Student: The target is a Fis family transcriptional regulator from Actinomycetes: MPSTLSDSDRTLLDFEARAPRSLGAKEESIRQELGLTPTRYYQRLNLLLESPDALAYAPQLVRRLRALRERG

The starting antibody Fv is: VH: EVQLVQSGAEVKKPGASVKVSCKASGYTFTYYFIHWVRQAPGQGLEWIGGILALFDIAFYRRKFQGRVTMTADTSTSTVYMELSSLRSEDTAVYYCARTGDLEHLALEYWGQGTLVTVSS VL: DVQVTQSPSSLSASVGDRVTITCRSSQSLEDSDGNNSLSWYLHKPGKAPQLLIYEASTRASGVPDRFSGSGSGTDFTLTISSLQPEDFATYYCQQDADDPWTFGQGTKVEIK

Folding the sequences together gives this model.
Amino acid sequence: MPSTLSDSDRTLLDFEARAPRSLGAKEESIRQELGLTPTRYYQRLNLLLESPDALAYAPQLVRRLRALRERG
Amino acid sequence: EVQLVQSGAEVKKPGASVKVSCKASGYTFTYYFIHWVRQAPGQGLEWIGGILALFDIAFYRRKFQGRVTMTADTSTSTVYMELSSLRSEDTAVYYCARTGDLEHLALEYWGQGTLVTVSS
Amino acid sequence: DVQVTQSPSSLSASVGDRVTITCRSSQSLEDSDGNNSLSWYLHKPGKAPQLLIYEASTRASGVPDRFSGSGSGTDFTLTISSLQPEDFATYYCQQDADDPWTFGQGTKVEIK
């Protein structure tokens, strides 16, 4: 497991922090800005939530998303 | 141990709807996509769509858009797939499946399948 | 849509034979990290599909060593080095590189 964030990891976290609320707009922006399918995007986001480096980089975002997982 | 247990077989008439359940156990339900795949008689496997409860988000294959709805109930760790306006070509075994881990999307854990028969 | 096509559609083989099945994709399945989003499944009548290989060449947990996967880009191969009686099944390749996910048409392996 790499302990450091790649440039693409940072880009993905930055995108999530500013993403449109509309799911349709978000999915379109994921394809156009990140070159990912939405399924791949959410897979990578879920993986990043386990990373201490992601928590250090975007603490408010990561804490919020982890809290959503705890509700389940 | 990860388990996916599906609801029983259904017999439906054209134009009706069917709702198949998939109860998950042995893991944190909200962490993984659950996908639905079907196999019509004499045909191969066909992906229908997937749902991730964490973000309350579902993706559907275009041909099913407007006829399929996937929902999740986190209190019972159960996913539902509802297919409406049924046609005879929707007769198939429907499977739910979960990815093996968070690093890839391959479908490692599968439900036992639910036969849905659409006949007049 | 990305299409994946298997060859052959069916084959007959004896216990102990080496069997190869090919899967060709209409577009490259390789991402920028060099990973190939191609999986192989075994499917027996009355049972759920079983994952054999993911990311083109990684064997899933509990899958016997006689199963191996290879290939990259558009051309992939599943090999069974020594066919066993329990390997009678239909085999599917599947891509998850782009939505919608698609499966090959299947290859039925019959044991003589």

How does it sit?

Tutor: The structures and binding effects here are inferred by computation rather than measured. Numbering runs sequentially along each chain. VH F33, L52, F55, I57 and F59 surround Y42 on a target helix, while the CDR-H3 backbone hydrogen-bonds to target Q43. VL D96 and D99 form salt bridges with target R40 and R31, respectively.

Student: VH L52 touches target Y42, and VL D33 grazes target R44. Is binding better after VH L52V with VL D33A, or not?

Tutor: Not better; it is predicted to be about unchanged. Valine still reaches Y42, and alanine gives up only a marginal contact, so apparently little is lost.

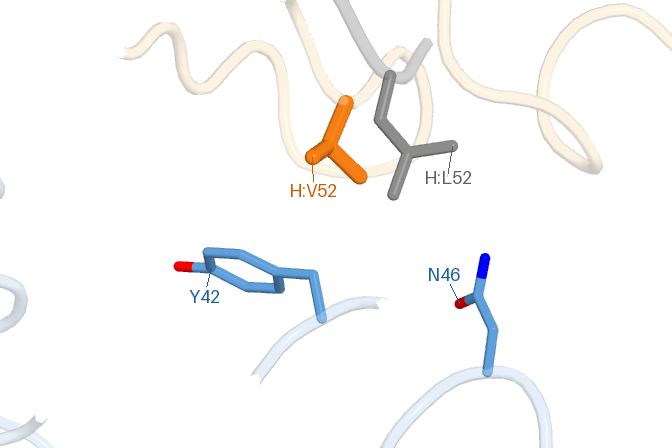
VH L52V beside target Y42 and N46, with the old side chain gray, the new orange and target residues blue. These views use one predicted model apiece and draw its polar contacts as dashes; the description keeps to bonds found in a majority of the models.

Student: VH F33 rests against target T39 and Y42. Is the F33W variant going to bind worse?

Tutor: No, about equally, by prediction. Tryptophan keeps T39 and trades Y42 for a hydrogen bond to target Q43, perhaps an even exchange.

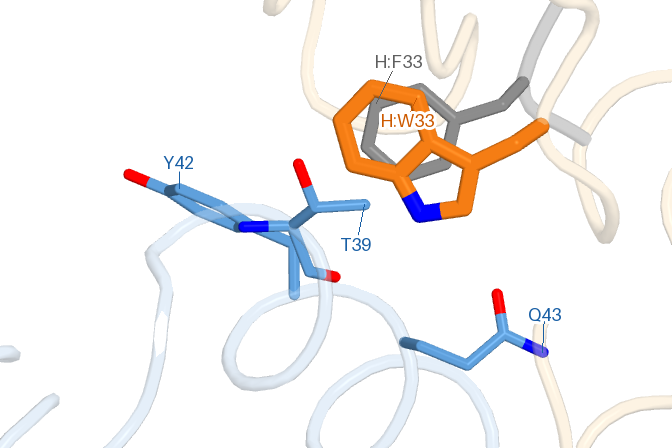
VH F33W with target T39, Y42 and Q43.

Student: VH L102 contacts target Q43 and L47, VH L105 meets target T39, R40 and Q43, and VL D98 skims target R31 and T37. Should I prioritize L102R, L105V and D98S together?

Tutor: No particular reason; modelled binding is similar. Arginine loses L47 but keeps the backbone bond to Q43, valine retains leucine's partners, and serine stays peripheral. The essentials seem to survive.

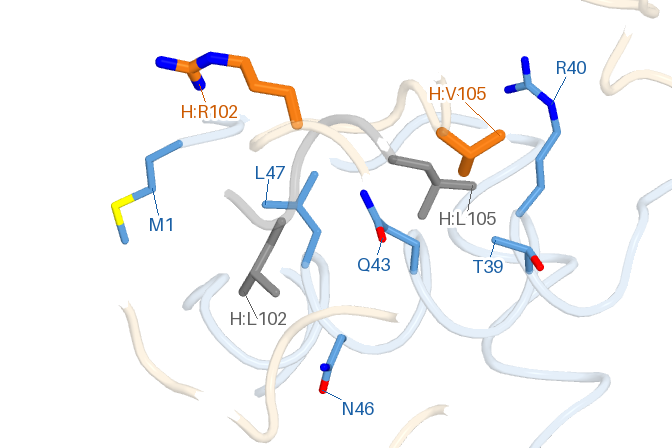
VH L105V and L102R near target T39, R40, Q43 and L47.

Student: VH Y31 contacts target N46 and R69, while VL D99 engages target R31, T37 and T39. Is Y31A with D99T likely to strengthen binding?

Tutor: No, it is predicted to be neutral. Alanine keeps the backbone bond to N46 and the R69 contact. Threonine loses the salt bridge, but a new one between VL D33 and target R44 may compensate.

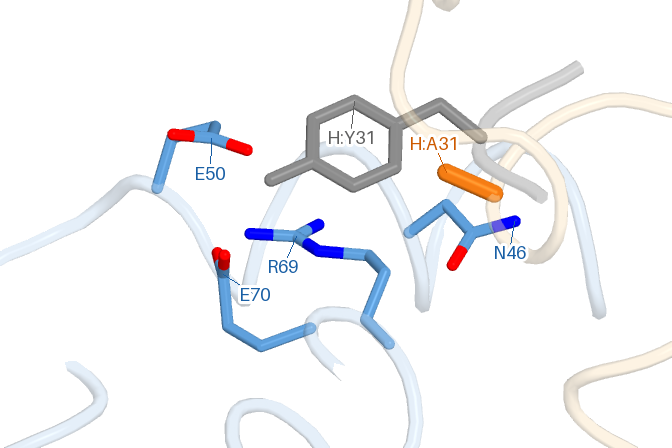
VH Y31A with target N46, E50 and R69.

Student: VL W101 only brushes target T39, near VL D99. Is binding better after D99K with W101M?

Tutor: No, predicted binding is far worse, with no reliable pose to inspect. Lysine might repel target R31, and losing tryptophan might unsettle the loops, but the effects can't be separated.

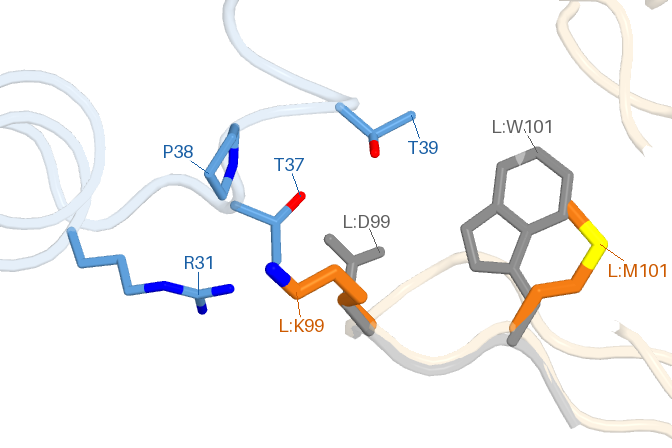
VL D99K and W101M laid onto the earlier design's pose, near target R31, T37 and T39.

Student: VH T30 grazes target R69, and VL D31 grazes target R44. Will T30F with D31Y bind worse?

Tutor: No, about equally in the model. Phenylalanine leans on R69, and tyrosine on target L36 and R40. These added contacts don't explain the flat result.

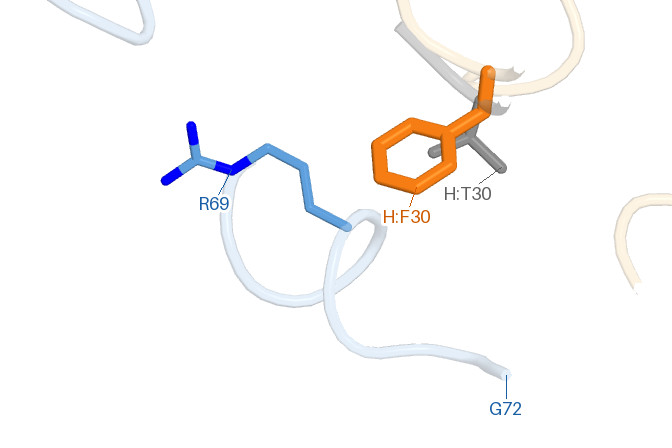
VH T30F with target R69 and G72.

Student: VH E103 lightly touches target M1, Q43 and L47, and VL S37 hydrogen-bonds to target R40. Should I prioritize E103Y with S37Y?

Tutor: Yes; predicted binding rises, and this becomes the current lead. VH Y103 lies against L47 and bonds to Q43 through its backbone, VL Y37 rests on R40, and VL D31 gains a salt bridge to target R44. The rings may cover this surface better, though neither earns credit alone.

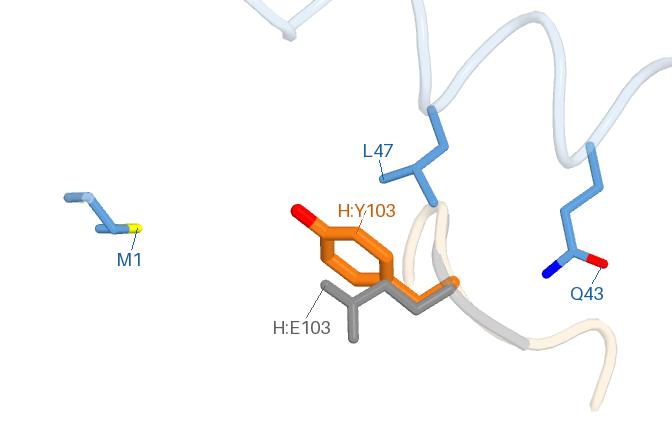
VH E103Y with target M1, Q43 and L47.

Student: VH Y31 still touches target R69, its backbone bonded to target N46. Is Y31R likely to strengthen binding?

Tutor: Yes, the predictions say so, and it joins the current lead. Arginine adds hydrogen bonds to N46 and a salt bridge with target E50, which probably outweigh the nearby positive charge of R69.

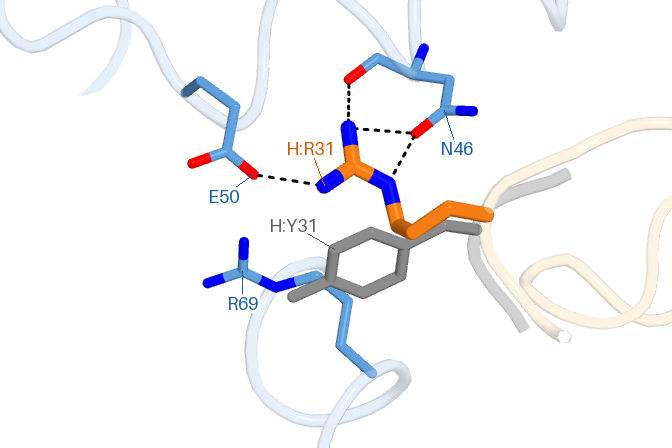
VH Y31R with target N46, E50 and R69.

Student: VH L105 nestles among target T39, R40 and Q43. Is binding better after L105Y, or not?

Tutor: Not better. It's predicted to be worse, so leucine stays. Tyrosine keeps R40 and Q43 but loses T39. Since valine is tolerated, the ring may be too bulky.

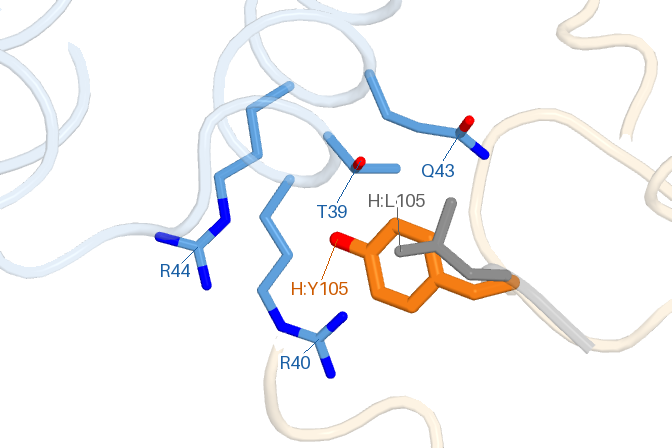
VH L105Y with target T39, R40, Q43 and R44.

Student: VH Y103 contacts target Q43 and L47. Is the reversion Y103E going to bind worse?

Tutor: No, computed binding is about equal, and the current lead stands. Glutamate keeps both contacts. That suggests VL S37Y matters more in the earlier pair, although the background now differs.

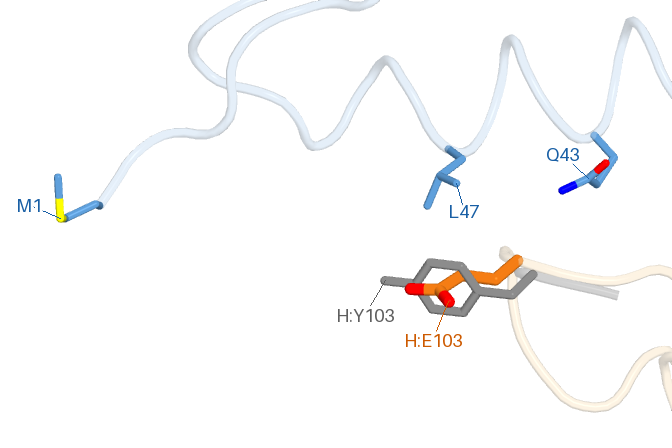
VH Y103E with target M1, Q43 and L47.

Student: VH F55 sits against target Y42, L45, N46 and L49, and VL D99 pairs with target R31. Should I prioritize F55H with D99N?

Tutor: No, deprioritize it; predicted binding falls sharply, and the pose is uncertain. Polar histidine may suit that largely hydrophobic patch poorly, but asparagine also removes a charge, so neither takes sole blame.

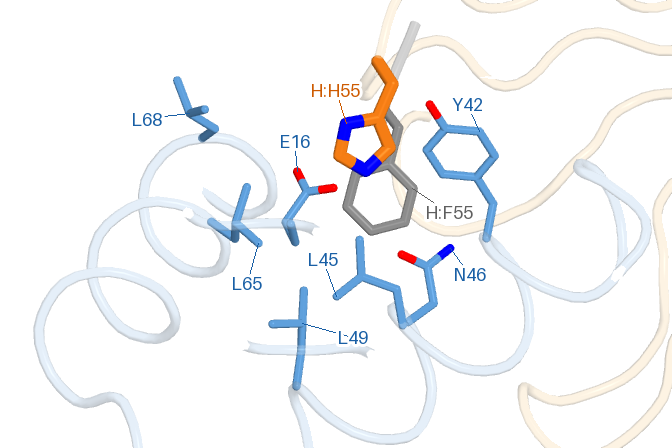
VH F55H with target Y42, L45, N46 and L49.

Student: In the current lead, VH F33 touches target T39 and Q43. Is F33W likely to strengthen binding here?

Tutor: No, it is expected to be neutral and isn't kept. Tryptophan hydrogen-bonds to Q43 while the VH Y103 backbone stops doing so, which may cancel the benefit.

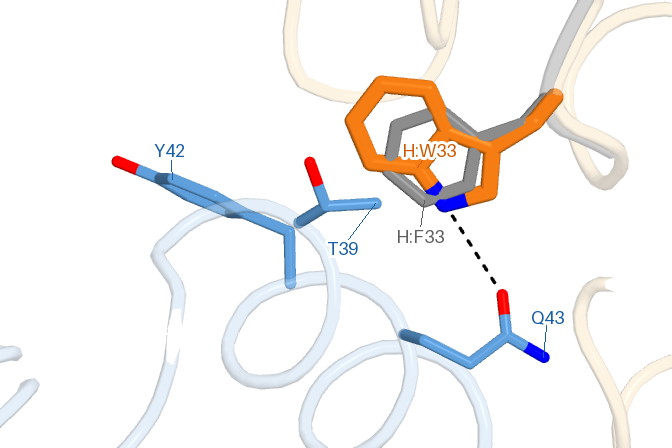
VH F33W beside target T39, Y42 and Q43.

Student: VL D99 has its salt bridge to target R31 and touches target T37. Is binding better after D99Q alone?

Tutor: Not better; essentially unchanged in the model. Glutamine keeps T37 and hydrogen-bonds to target T39, plausibly making up for the lost bridge. Aspartate stays.

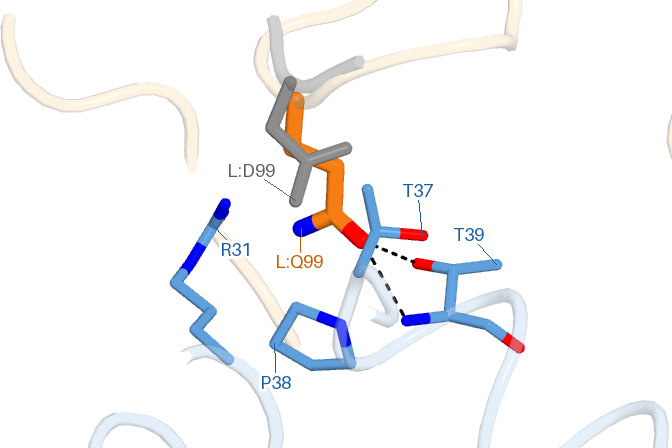
VL D99Q with target R31, T37 and T39.

Student: VH F33 meets target T39 and Q43, VH Y103 meets target Q43 and L47, and VL D98 skims target T37. Will F33K, Y103N and D98L together bind worse?

Tutor: Yes, far worse by prediction, with no dependable pose. Burying lysine's charge in place of a ring could be costly, but this trial doesn't isolate it.

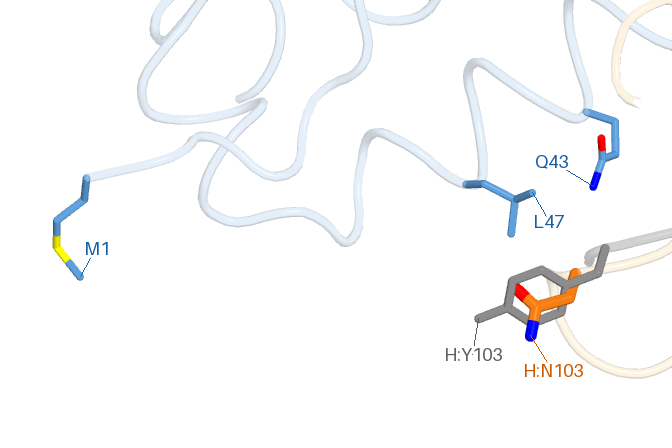
VH Y103N with target M1, Q43 and L47.

Student: VH L102, like Y103, touches target L47 and bonds to target Q43 through its backbone. Should I prioritize VH F33W, L102G and Y103E together?

Tutor: Yes; predicted binding rises, and all three enter the current lead. W33 and the G102 backbone hydrogen-bond to Q43, while E103 touches L47. Glycine's flexibility may help the loop settle around tryptophan. The other two substitutions are neutral singly, but L102G never appears alone, so the gain may need the combination.

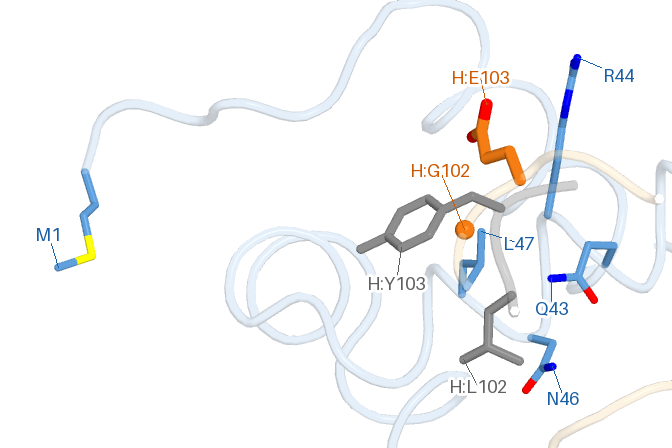
VH Y103E and L102G near target Q43, R44, N46 and L47.

Student: VH L105 still contacts target T39, R40 and Q43. Is L105W likely to strengthen binding?

Tutor: No, it is predicted to weaken it greatly. No trustworthy pose emerges, but crowding would fit the pattern: valine and leucine are accepted, tyrosine is worse, and tryptophan is far worse.

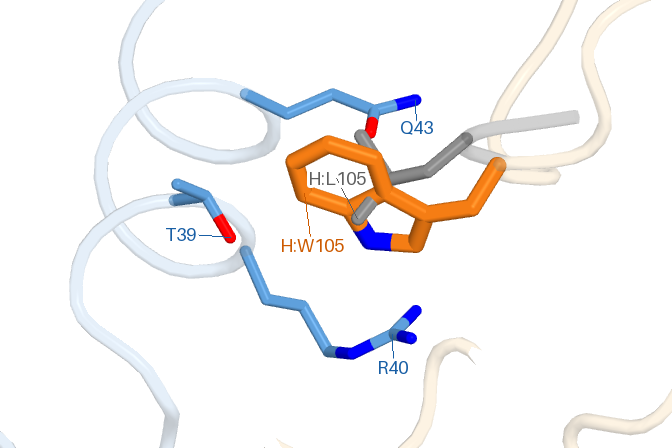
VH L105W with target T39, R40 and Q43.

Student: Which design ranks highest overall?

Tutor: The one carrying VH Y31R, F33W and L102G with VL S37Y, predicted to bind far better than the start: VH: EVQLVQSGAEVKKPGASVKVSCKASGYTFTRYWIHWVRQAPGQGLEWIGGILALFDIAFYRRKFQGRVTMTADTSTSTVYMELSSLRSEDTAVYYCARTGDGEHLALEYWGQGTLVTVSS VL: DVQVTQSPSSLSASVGDRVTITCRSSQSLEDSDGNNYLSWYLHKPGKAPQLLIYEASTRASGVPDRFSGSGSGTDFTLTISSLQPEDFATYYCQQDADDPWTFGQGTKVEIK

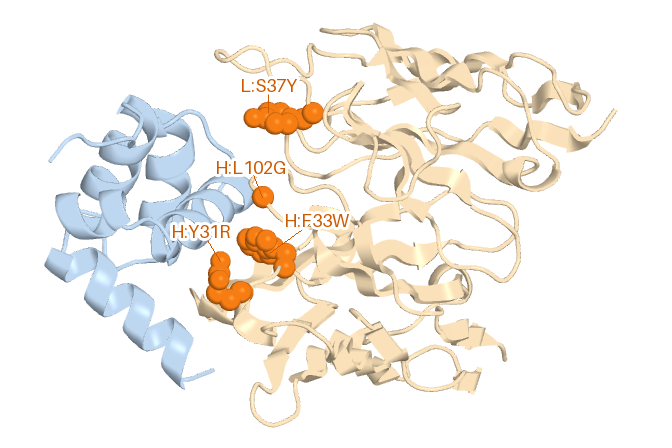
The final complex, with the target pale blue, the binder pale orange and side chains that differ from the start as orange spheres.

Student: So what does this target want from a binder?

Tutor: The predictions favor hydrophobic side chains at VH 55, 57 and 59 around target Y42, and arginine at VH 31 reaching target N46 and E50. They favor hydrogen bonds to target Q43, best supplied here by VH W33 with the G102 backbone. Target R40 is met by VL D96's charge and VL Y37's ring.

VH 105 should stay aliphatic and modest in size, avoiding large aromatics. VH 103 accepts glutamate or tyrosine, and VL 99 tolerates glutamine. Lysine at VH 33 or VL 99 and histidine at VH 55 also look risky, though each appears only alongside other substitutions.